Editing a minibinder against a Chlorophyta exonuclease domain-containing protein

The binder covers a patch of strands and loops on an exonuclease domain-containing protein from Chlorophyta. This surface offers aromatic and aliphatic side chains, exposed backbone, and several lysines and arginines.

The target sequence, which may be a single domain of the protein: MYVNQQSVPPATHYSVDVECVATGRDHNARAVAQISLVDQYEQVILNLYVRPQQPVVSYLTPLTGLTRELLEEQGVPLEEAVRILRQYLPRQSILVGQNIGKDVDWLQLKEGQDYQSLVDLTGVYRVWNSKYKTWSVYGQDHLAKVLLGWDTQNASHDAVGDAVKSIRLFNLYNTLKADPDPKAWEKAQETILAAEVQPSFAKRNPEFDGVCMGNRRQCKCGAPFLG

The starting binder, 90 residues long: GEFEFYYDKLRLLVDNGSDDQEDYFLALEEIEKLVDSGEIDKEDGEEVKDLIREMLEYYQDPDDPKYQERARKLRRFMRKLARKFGLEDV

Here is the predicted structure of the unmutated complex.
């Protein structure tokens, strides 16, 4: 019996995403609690839960979708999760995401050892703002809402969803860049610039569960923001 | 004076950064007002605005060395301007 099925090429681009829980009251007290890996075909390769070594002060559930029960039941130590990640992440992979260098730093992944290079969507989707004569940059939620119609209002974020958003934004960029209409990319940038930016969870909630969320105007926890 | 008011707002922005790029846009507008009023000269105004624009490109990661370098330069400029106007050292 023969089944004629067209295969896809092996993936070369992946997104990895990290979600953190709070391990103290200050905005710097965070620990990795979820790691996701999604390939360029939007296939979820890994969804790993991590049990932090430190006691958890807040799971930040409205933001993360994580609960004590989930992490206690399914969480592994960070070192084990990263070891599994390395088994599934080809060394020649290009990693894509918003501020993707931060996720790489959380996971202690090394360029040339664990992956080939990074594509930071923050830079890819920057828009020239002629009013202020500078580049405007945008967070993942804004780009996903404006360009993908991704409504996050009734759902928590999680590492899987955030990784899929990154892959879709990357694939959209490639589609717009290859479009026969030379203004397709320009129109997307105009749409990004024109849309009102919605406040982030941290801006709406300077403090949550007694934990500082890093609102730089309203922080009272005493931890530094800059050097 | 009006310079004192805008100076304090800029200092807070430089010292803490902001998670809202609109704060940087407002800072650019405030510097332009000081140039238009003659409270700072055009050359100093352009240099301050250039530093703010460069910080804005990295505003989501103010721990980045490029952000911190530009913030240090801006802080140094602001101290020079404050001395010209007789304000306390900061």
């Amino acid at each position: 019996m023969y089944v004629n099925q067209q295969s896809v090429p092996p993936a070369t681009h992946y997104s990895v995403d990290v979600e953190c829980v709070a391990t103290g009251r200050d905005h710097n007290a965070r620990a990795v609690a979820q790691i996701s890996l999604v390939d360029q075909y939007e296939q979820v390769i890994l969804n790993l839960y991590v049990r932090p070594q430190q006691p958890v002060v807040s799971y930040l559930t409205p933001l993360t979708g994580l609960t004590r029960e989930l992490l206690e039941e399914q969480g592994v130590p960070l070192e084990e999760a990263v070891r599994i990640l390395r088994q599934y992440l080809p060394r020649q992979s290009i990693l894509v995401g918003q501020n993707i260098g931060k996720d790489v730093d959380w996971l202690q992944l090394k360029e040339g050892q664990d992956y080939q290079s990074l594509v930071d969507l923050t830079g890819v989707y920057r828009v020239w703002n002629s009013k202020y004569k500078t580049w405007s940059v945008y967070g993942q939620d804004h780009l996903a809402k404006v360009l993908l119609g991704w409504d996050t209002q009734n759902a928590s974020h999680d590492a899987v969803g955030d990784a899929v958003k990154s892959i879709r934004l990357f694939n959209l960029y490639n589609t717009l860049k290859a479009d026969p209409d030379p203004k397709a990319w320009e129109k997307a940038q105009e749409t990004i610039l024109a849309a009102e930016v919605q406040p982030s969870f941290a801006k709406r909630n300077p403090e949550f569960d007694g934990v500082c969320m890093g609102n730089r105007r309203q922080c009272k926890c005493g931890a530094p923001f800059l050097g | 004076g009006e310079f004192e008011f805008y100076y304090d707002k800029l200092r807070l922005l430089v010292d803490n950064g902001s998670d809202d790029q609109e704060d940087y846009f407002l800072a650019l507008e405030e510097i332009e007002k000081l140039v238009d009023s003659g409270e700072i000269d055009k050359e100093d105004g352009e240099e301050v605005k250039d530093l703010i624009r460069e910080m804005l490109e990295y505003y989501q990661d103010p721990d980045d060395p490029k952000y911190q370098e530009r913030a240090r330069k801006l802080r140094r400029f602001m101290r020079k301007l404050a001395r010209k106007f007789g304000l306390e050292d900061v």

All structures and outcomes here are computed, and none has been checked by experiment. Each trial edits the working design, meaning the best binder so far, and is compared with it.

1. The edit p.Phe25Ile, in helix 2, is predicted to impair binding severely. Binder Phe25 rests against target Tyr132, whereas the isoleucine variant cannot be placed reliably. A branched aliphatic side chain probably makes a poor substitute for ring-to-ring packing. Phe25 stays.

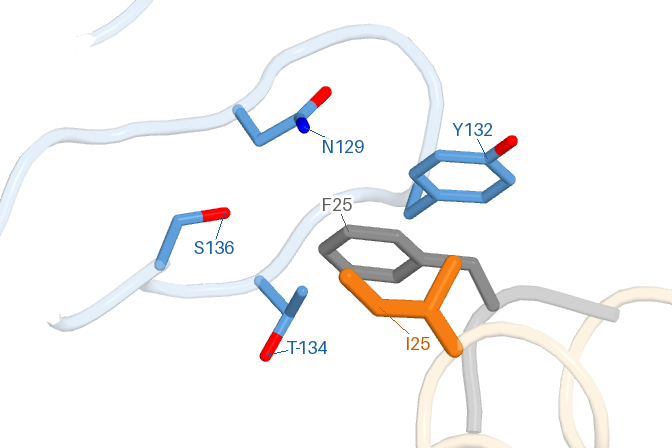
The edit p.Phe25Ile near target Asn129, Tyr132, Thr134 and Ser136, with the old side chain gray, the new one orange and target residues blue. Each close-up shows one of several predicted models, with close polar atoms joined by dashes; the text counts only contacts that most of the models share.

2. At the same position, p.Phe25Tyr leaves predicted affinity about the same. Tyrosine keeps the contact with target Tyr132, reaches Thr134 and hydrogen-bonds to Ser136, while binder Gln60 gains a hydrogen bond to target Thr122. The aromatic ring appears to be what matters, since the added contacts bring no clear benefit. The working design keeps Phe25.

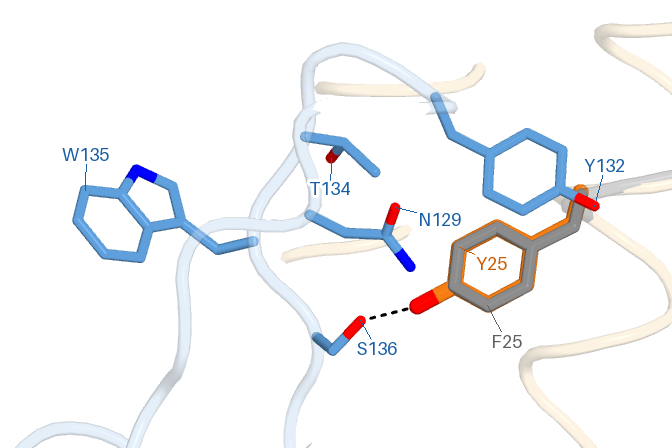
The edit p.Phe25Tyr beside target Tyr132, Thr134 and Ser136.

3. For p.Asp20Thr, in the loop before helix 2, the predicted effect is negative. Binder Asp20 forms a salt bridge with target Lys203. The variant's placement is uncertain, but neutral threonine cannot supply that charge pairing, which may explain the loss. Asp20 is retained.

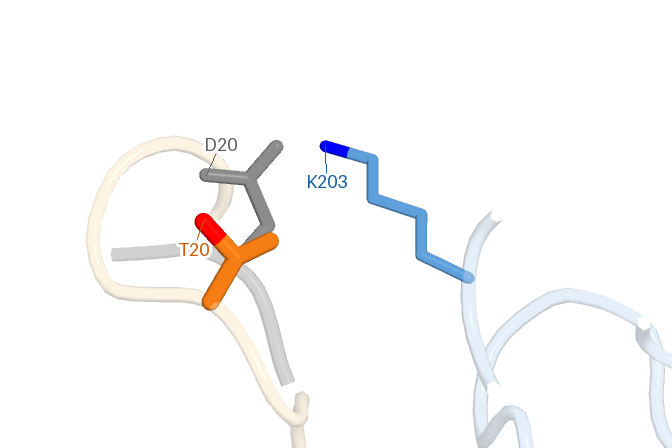
The edit p.Asp20Thr with target Lys203.

4. With p.Asp23Gln, in helix 2, predicted affinity decreases sharply. Binder Asp23 makes a salt bridge with target Arg217, and no dependable arrangement emerges with glutamine. An amide can still form hydrogen bonds, so the missing negative charge is the likely cause. The edit is dropped.

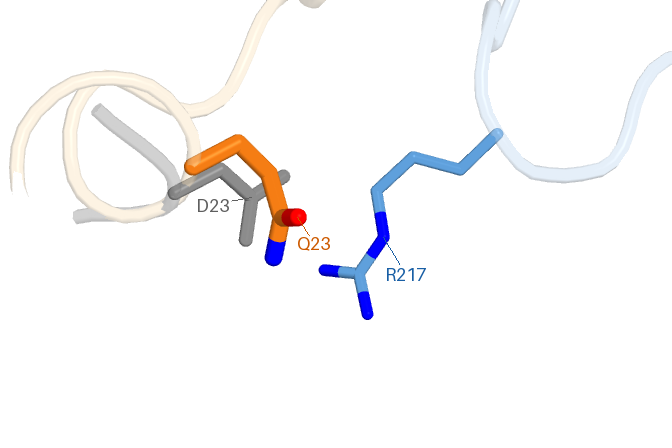
The edit p.Asp23Gln with target Arg217.

5. In helix 3, p.Arg53His is predicted to be damaging. Binder Arg53 hydrogen-bonds to the backbone of target Tyr132 and Lys133 and lies along Lys133 and Thr134. The variant's contacts are unresolved, though histidine is plausibly too short to do the same job. Arg53 stays.

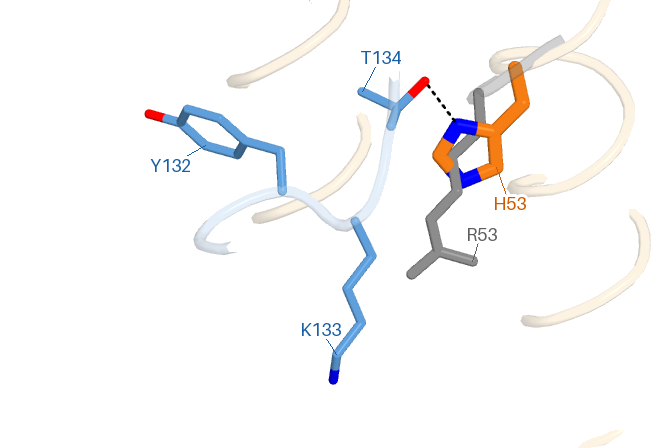
The edit p.Arg53His alongside target Tyr132, Lys133 and Thr134.

6. The predicted effect of p.Gln68Asp, in helix 4, is negative. Binder Gln68 only grazes target Gly227, and the variant has no trustworthy placement, so the contacts do not explain the result. Aspartate's low helix propensity is one possibility. Gln68 remains.

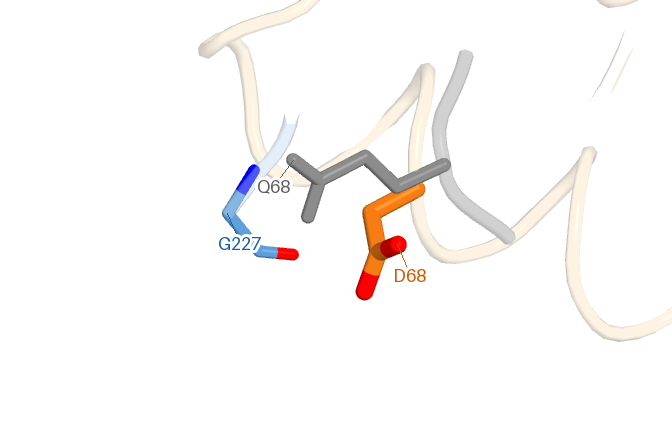
The edit p.Gln68Asp near target Gly227.

7. Together, p.Asp15Glu/p.Asn16Tyr in helix 1 are predicted to impair binding. Binder Asp15 brushes target Leu226, while binder Asn16 lightly touches target Arg216, Phe225 and Leu226. Both replacements are larger and might crowd this edge, but the modelled complex is uncertain and neither edit can be blamed individually. Neither is kept.

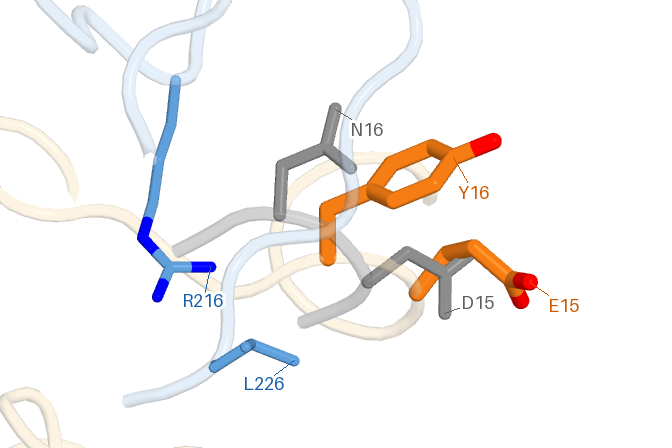
The edits p.Asp15Glu/p.Asn16Tyr near target Arg216 and Leu226.

8. The pair p.Asn16Glu/p.Gln60Trp, in helix 1 and the loop after helix 3, has a strongly negative predicted effect. Binder Asn16 has only the light contacts just described, and binder Gln60 skims target Asn99, Thr122, Val137, Tyr138 and Gly139. The variant settles into no reliable position. Tryptophan's bulk, the added charge or both could be responsible, and both edits are discarded.

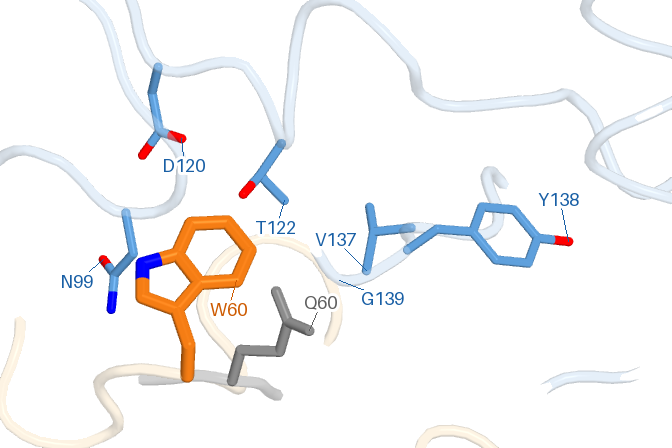
The edit p.Gln60Trp among target Asn99, Thr122, Val137 and Tyr138.

9. The single edit p.Gln60Leu is predicted to improve binding. Where glutamine makes only glancing contact, leucine packs against target Val137 and Tyr138, and its backbone hydrogen-bonds to target Asn99. A medium-sized nonpolar side chain seems to suit this partly hydrophobic spot. Leu60 enters the working design.

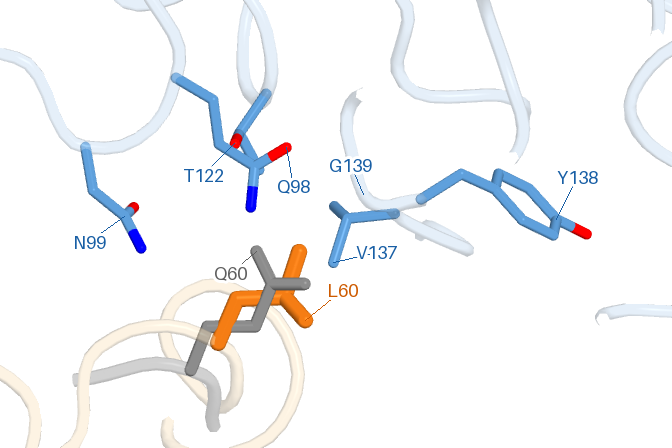
The edit p.Gln60Leu among target Asn99, Val137 and Tyr138.

10. With p.Glu29Asp/p.Leu56Ala, in helices 2 and 3, predicted affinity increases greatly. Binder Asp29 keeps glutamate's hydrogen bond and packing with target Tyr132. Binder Leu56 leans on target Thr134, whereas alanine has no lasting contact. Elsewhere, binder Gln21 gains a hydrogen bond to the backbone of target Trp135, and binder Arg53 loses its bond to the backbone of target Lys133. Shorter side chains may let the helices sit better against the strand, although the credit cannot be divided between the edits. Both are carried forward.

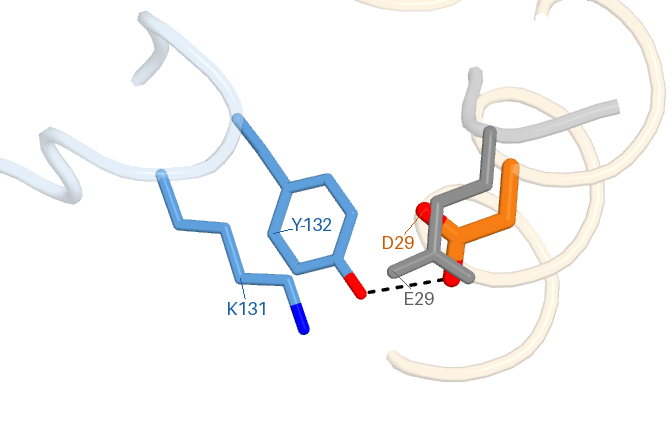
The edit p.Glu29Asp beside target Lys131 and Tyr132.

11. In the loop after helix 3, p.Tyr59Val is predicted to be damaging. Binder Tyr59 packs against target Val137 and hydrogen-bonds to its backbone, while valine scarcely reaches target Val137 and Arg216. The replacement is probably too short to span the gap. Tyr59 stays.

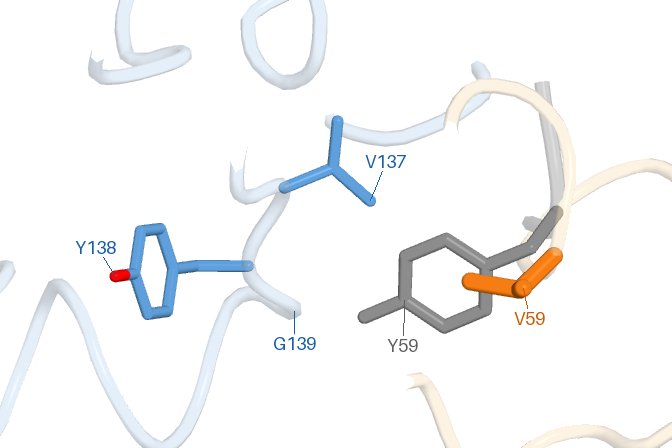
The edit p.Tyr59Val near target Val137, Tyr138 and Gly139.

12. The combination p.Glu57Met/p.Tyr59Met, in helix 3 and the following loop, is predicted to be tolerated, with no clear change. Binder Met57 keeps glutamate's packing against target Trp135 but loses its salt bridge with Arg126. Binder Met59 still lies against target Val137, without tyrosine's hydrogen bond. Binder Gln21 trades a hydrogen bond to the target's Val137 backbone for one to Ser136, and binder Leu60 recovers packing with target Tyr138 that the working design has lost. Set beside valine, methionine suggests that reach matters at position 59, though the other changes may be compensating. Neither edit is adopted.

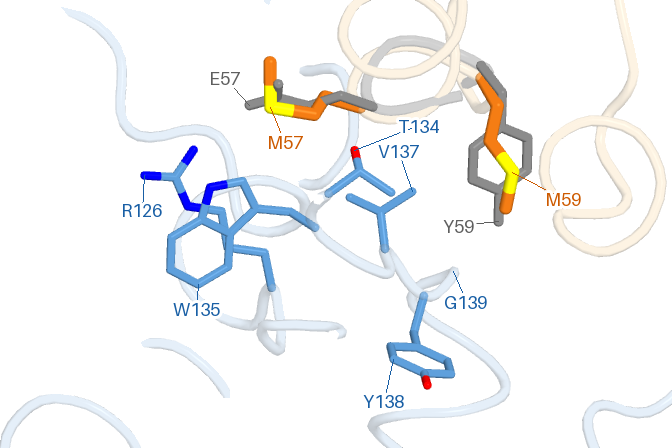
The edits p.Glu57Met/p.Tyr59Met with target Arg126, Trp135 and Val137.

13. For p.Asp19Asn, in the loop before helix 2, the predicted effect is neutral. Binder Asp19 packs and forms a salt bridge with target Arg216, whereas asparagine only brushes target Ser200, Ala202 and Met213. The backbone of binder Asn16 also loses its hydrogen bond to target Arg216. However, binder Asp20 gains packing and hydrogen bonds with target Ser200, which may offset these losses. Asp19 is retained.

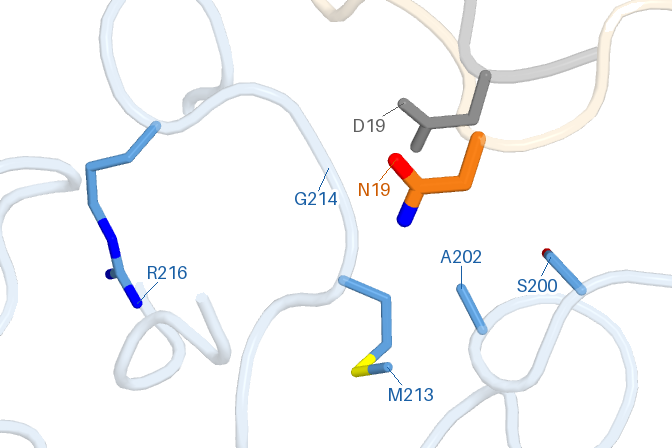
The edit p.Asp19Asn near target Ser200, Ala202, Met213 and Arg216.

14. Predicted affinity with p.Gly17Gln/p.Arg53Trp, in the loop after helix 1 and in helix 3, decreases steeply. Binder Gly17 lightly touches target Arg216 and Leu226, while binder Arg53 engages target Tyr132 through Thr134 by hydrogen bonds and packing. The variant cannot be positioned with confidence. Given trial 5, losing arginine is a plausible cause, but replacing a flexible glycine could also contribute. Both edits are dropped.

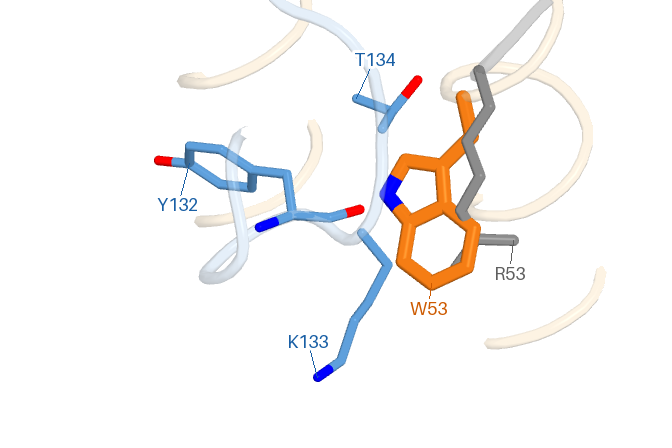
The edit p.Arg53Trp alongside target Tyr132, Lys133 and Thr134.

15. In helices 1 and 3, p.Leu12Phe/p.Glu57Met leaves predicted binding essentially unchanged. Binder Leu12 has no persistent contact, and phenylalanine just grazes target Arg216. Binder Met57 again preserves packing against target Trp135 without the Arg126 salt bridge. That bridge therefore looks dispensable, although the methionine edit is never tested alone. The working design stands.

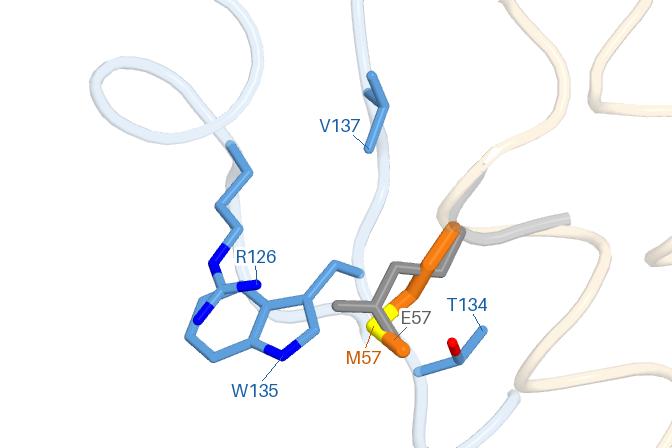
The edit p.Glu57Met with target Arg126, Thr134, Trp135 and Val137.

The best design overall comes from trial 10 and carries p.Glu29Asp/p.Leu56Ala/p.Gln60Leu. It is predicted to bind far better than the starting binder, and its interface is modelled with confidence.

Its sequence: GEFEFYYDKLRLLVDNGSDDQEDYFLALDEIEKLVDSGEIDKEDGEEVKDLIREMAEYYLDPDDPKYQERARKLRRFMRKLARKFGLEDV

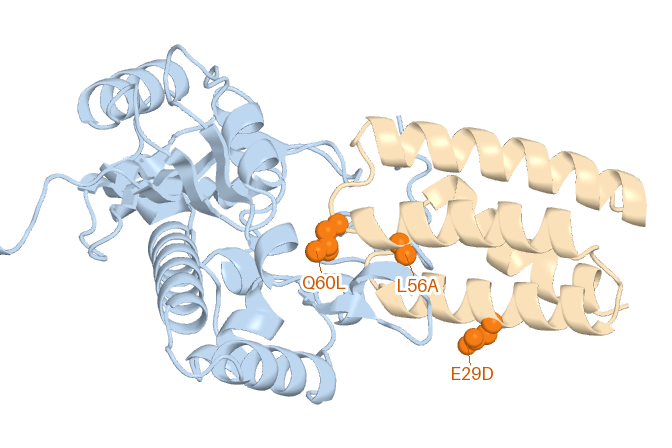
The whole final complex, with the target pale blue, the binder pale orange and the side chains from p.Glu29Asp/p.Leu56Ala/p.Gln60Leu as orange spheres.

The predictions favor a binder that fits closely along the target's Tyr132 to Val137 stretch. Around target Tyr132, that means an aromatic ring at binder position 25, supported by Leu28 and Asp29, and a long, hydrogen-bonding arginine at 53. Around target Val137, it means a far-reaching side chain at binder position 59 and leucine at 60, with binder Gln21 bonding to the target's backbone. The shorter Asp29 and Ala56 are favored as a pair.

Acidic side chains are favored at binder positions 20 and 23, facing target Lys203 and Arg217, while the charges at 19 and 57 appear replaceable. Binder Asp61 and Asp63 pair with target Lys102, and binder Pro62 and Tyr67 cover target Leu226, though no trial tests these positions. The predictions argue against neutralizing position 20 or 23, placing short branched residues at 25 or 59, replacing Arg53, or putting aspartate at 68.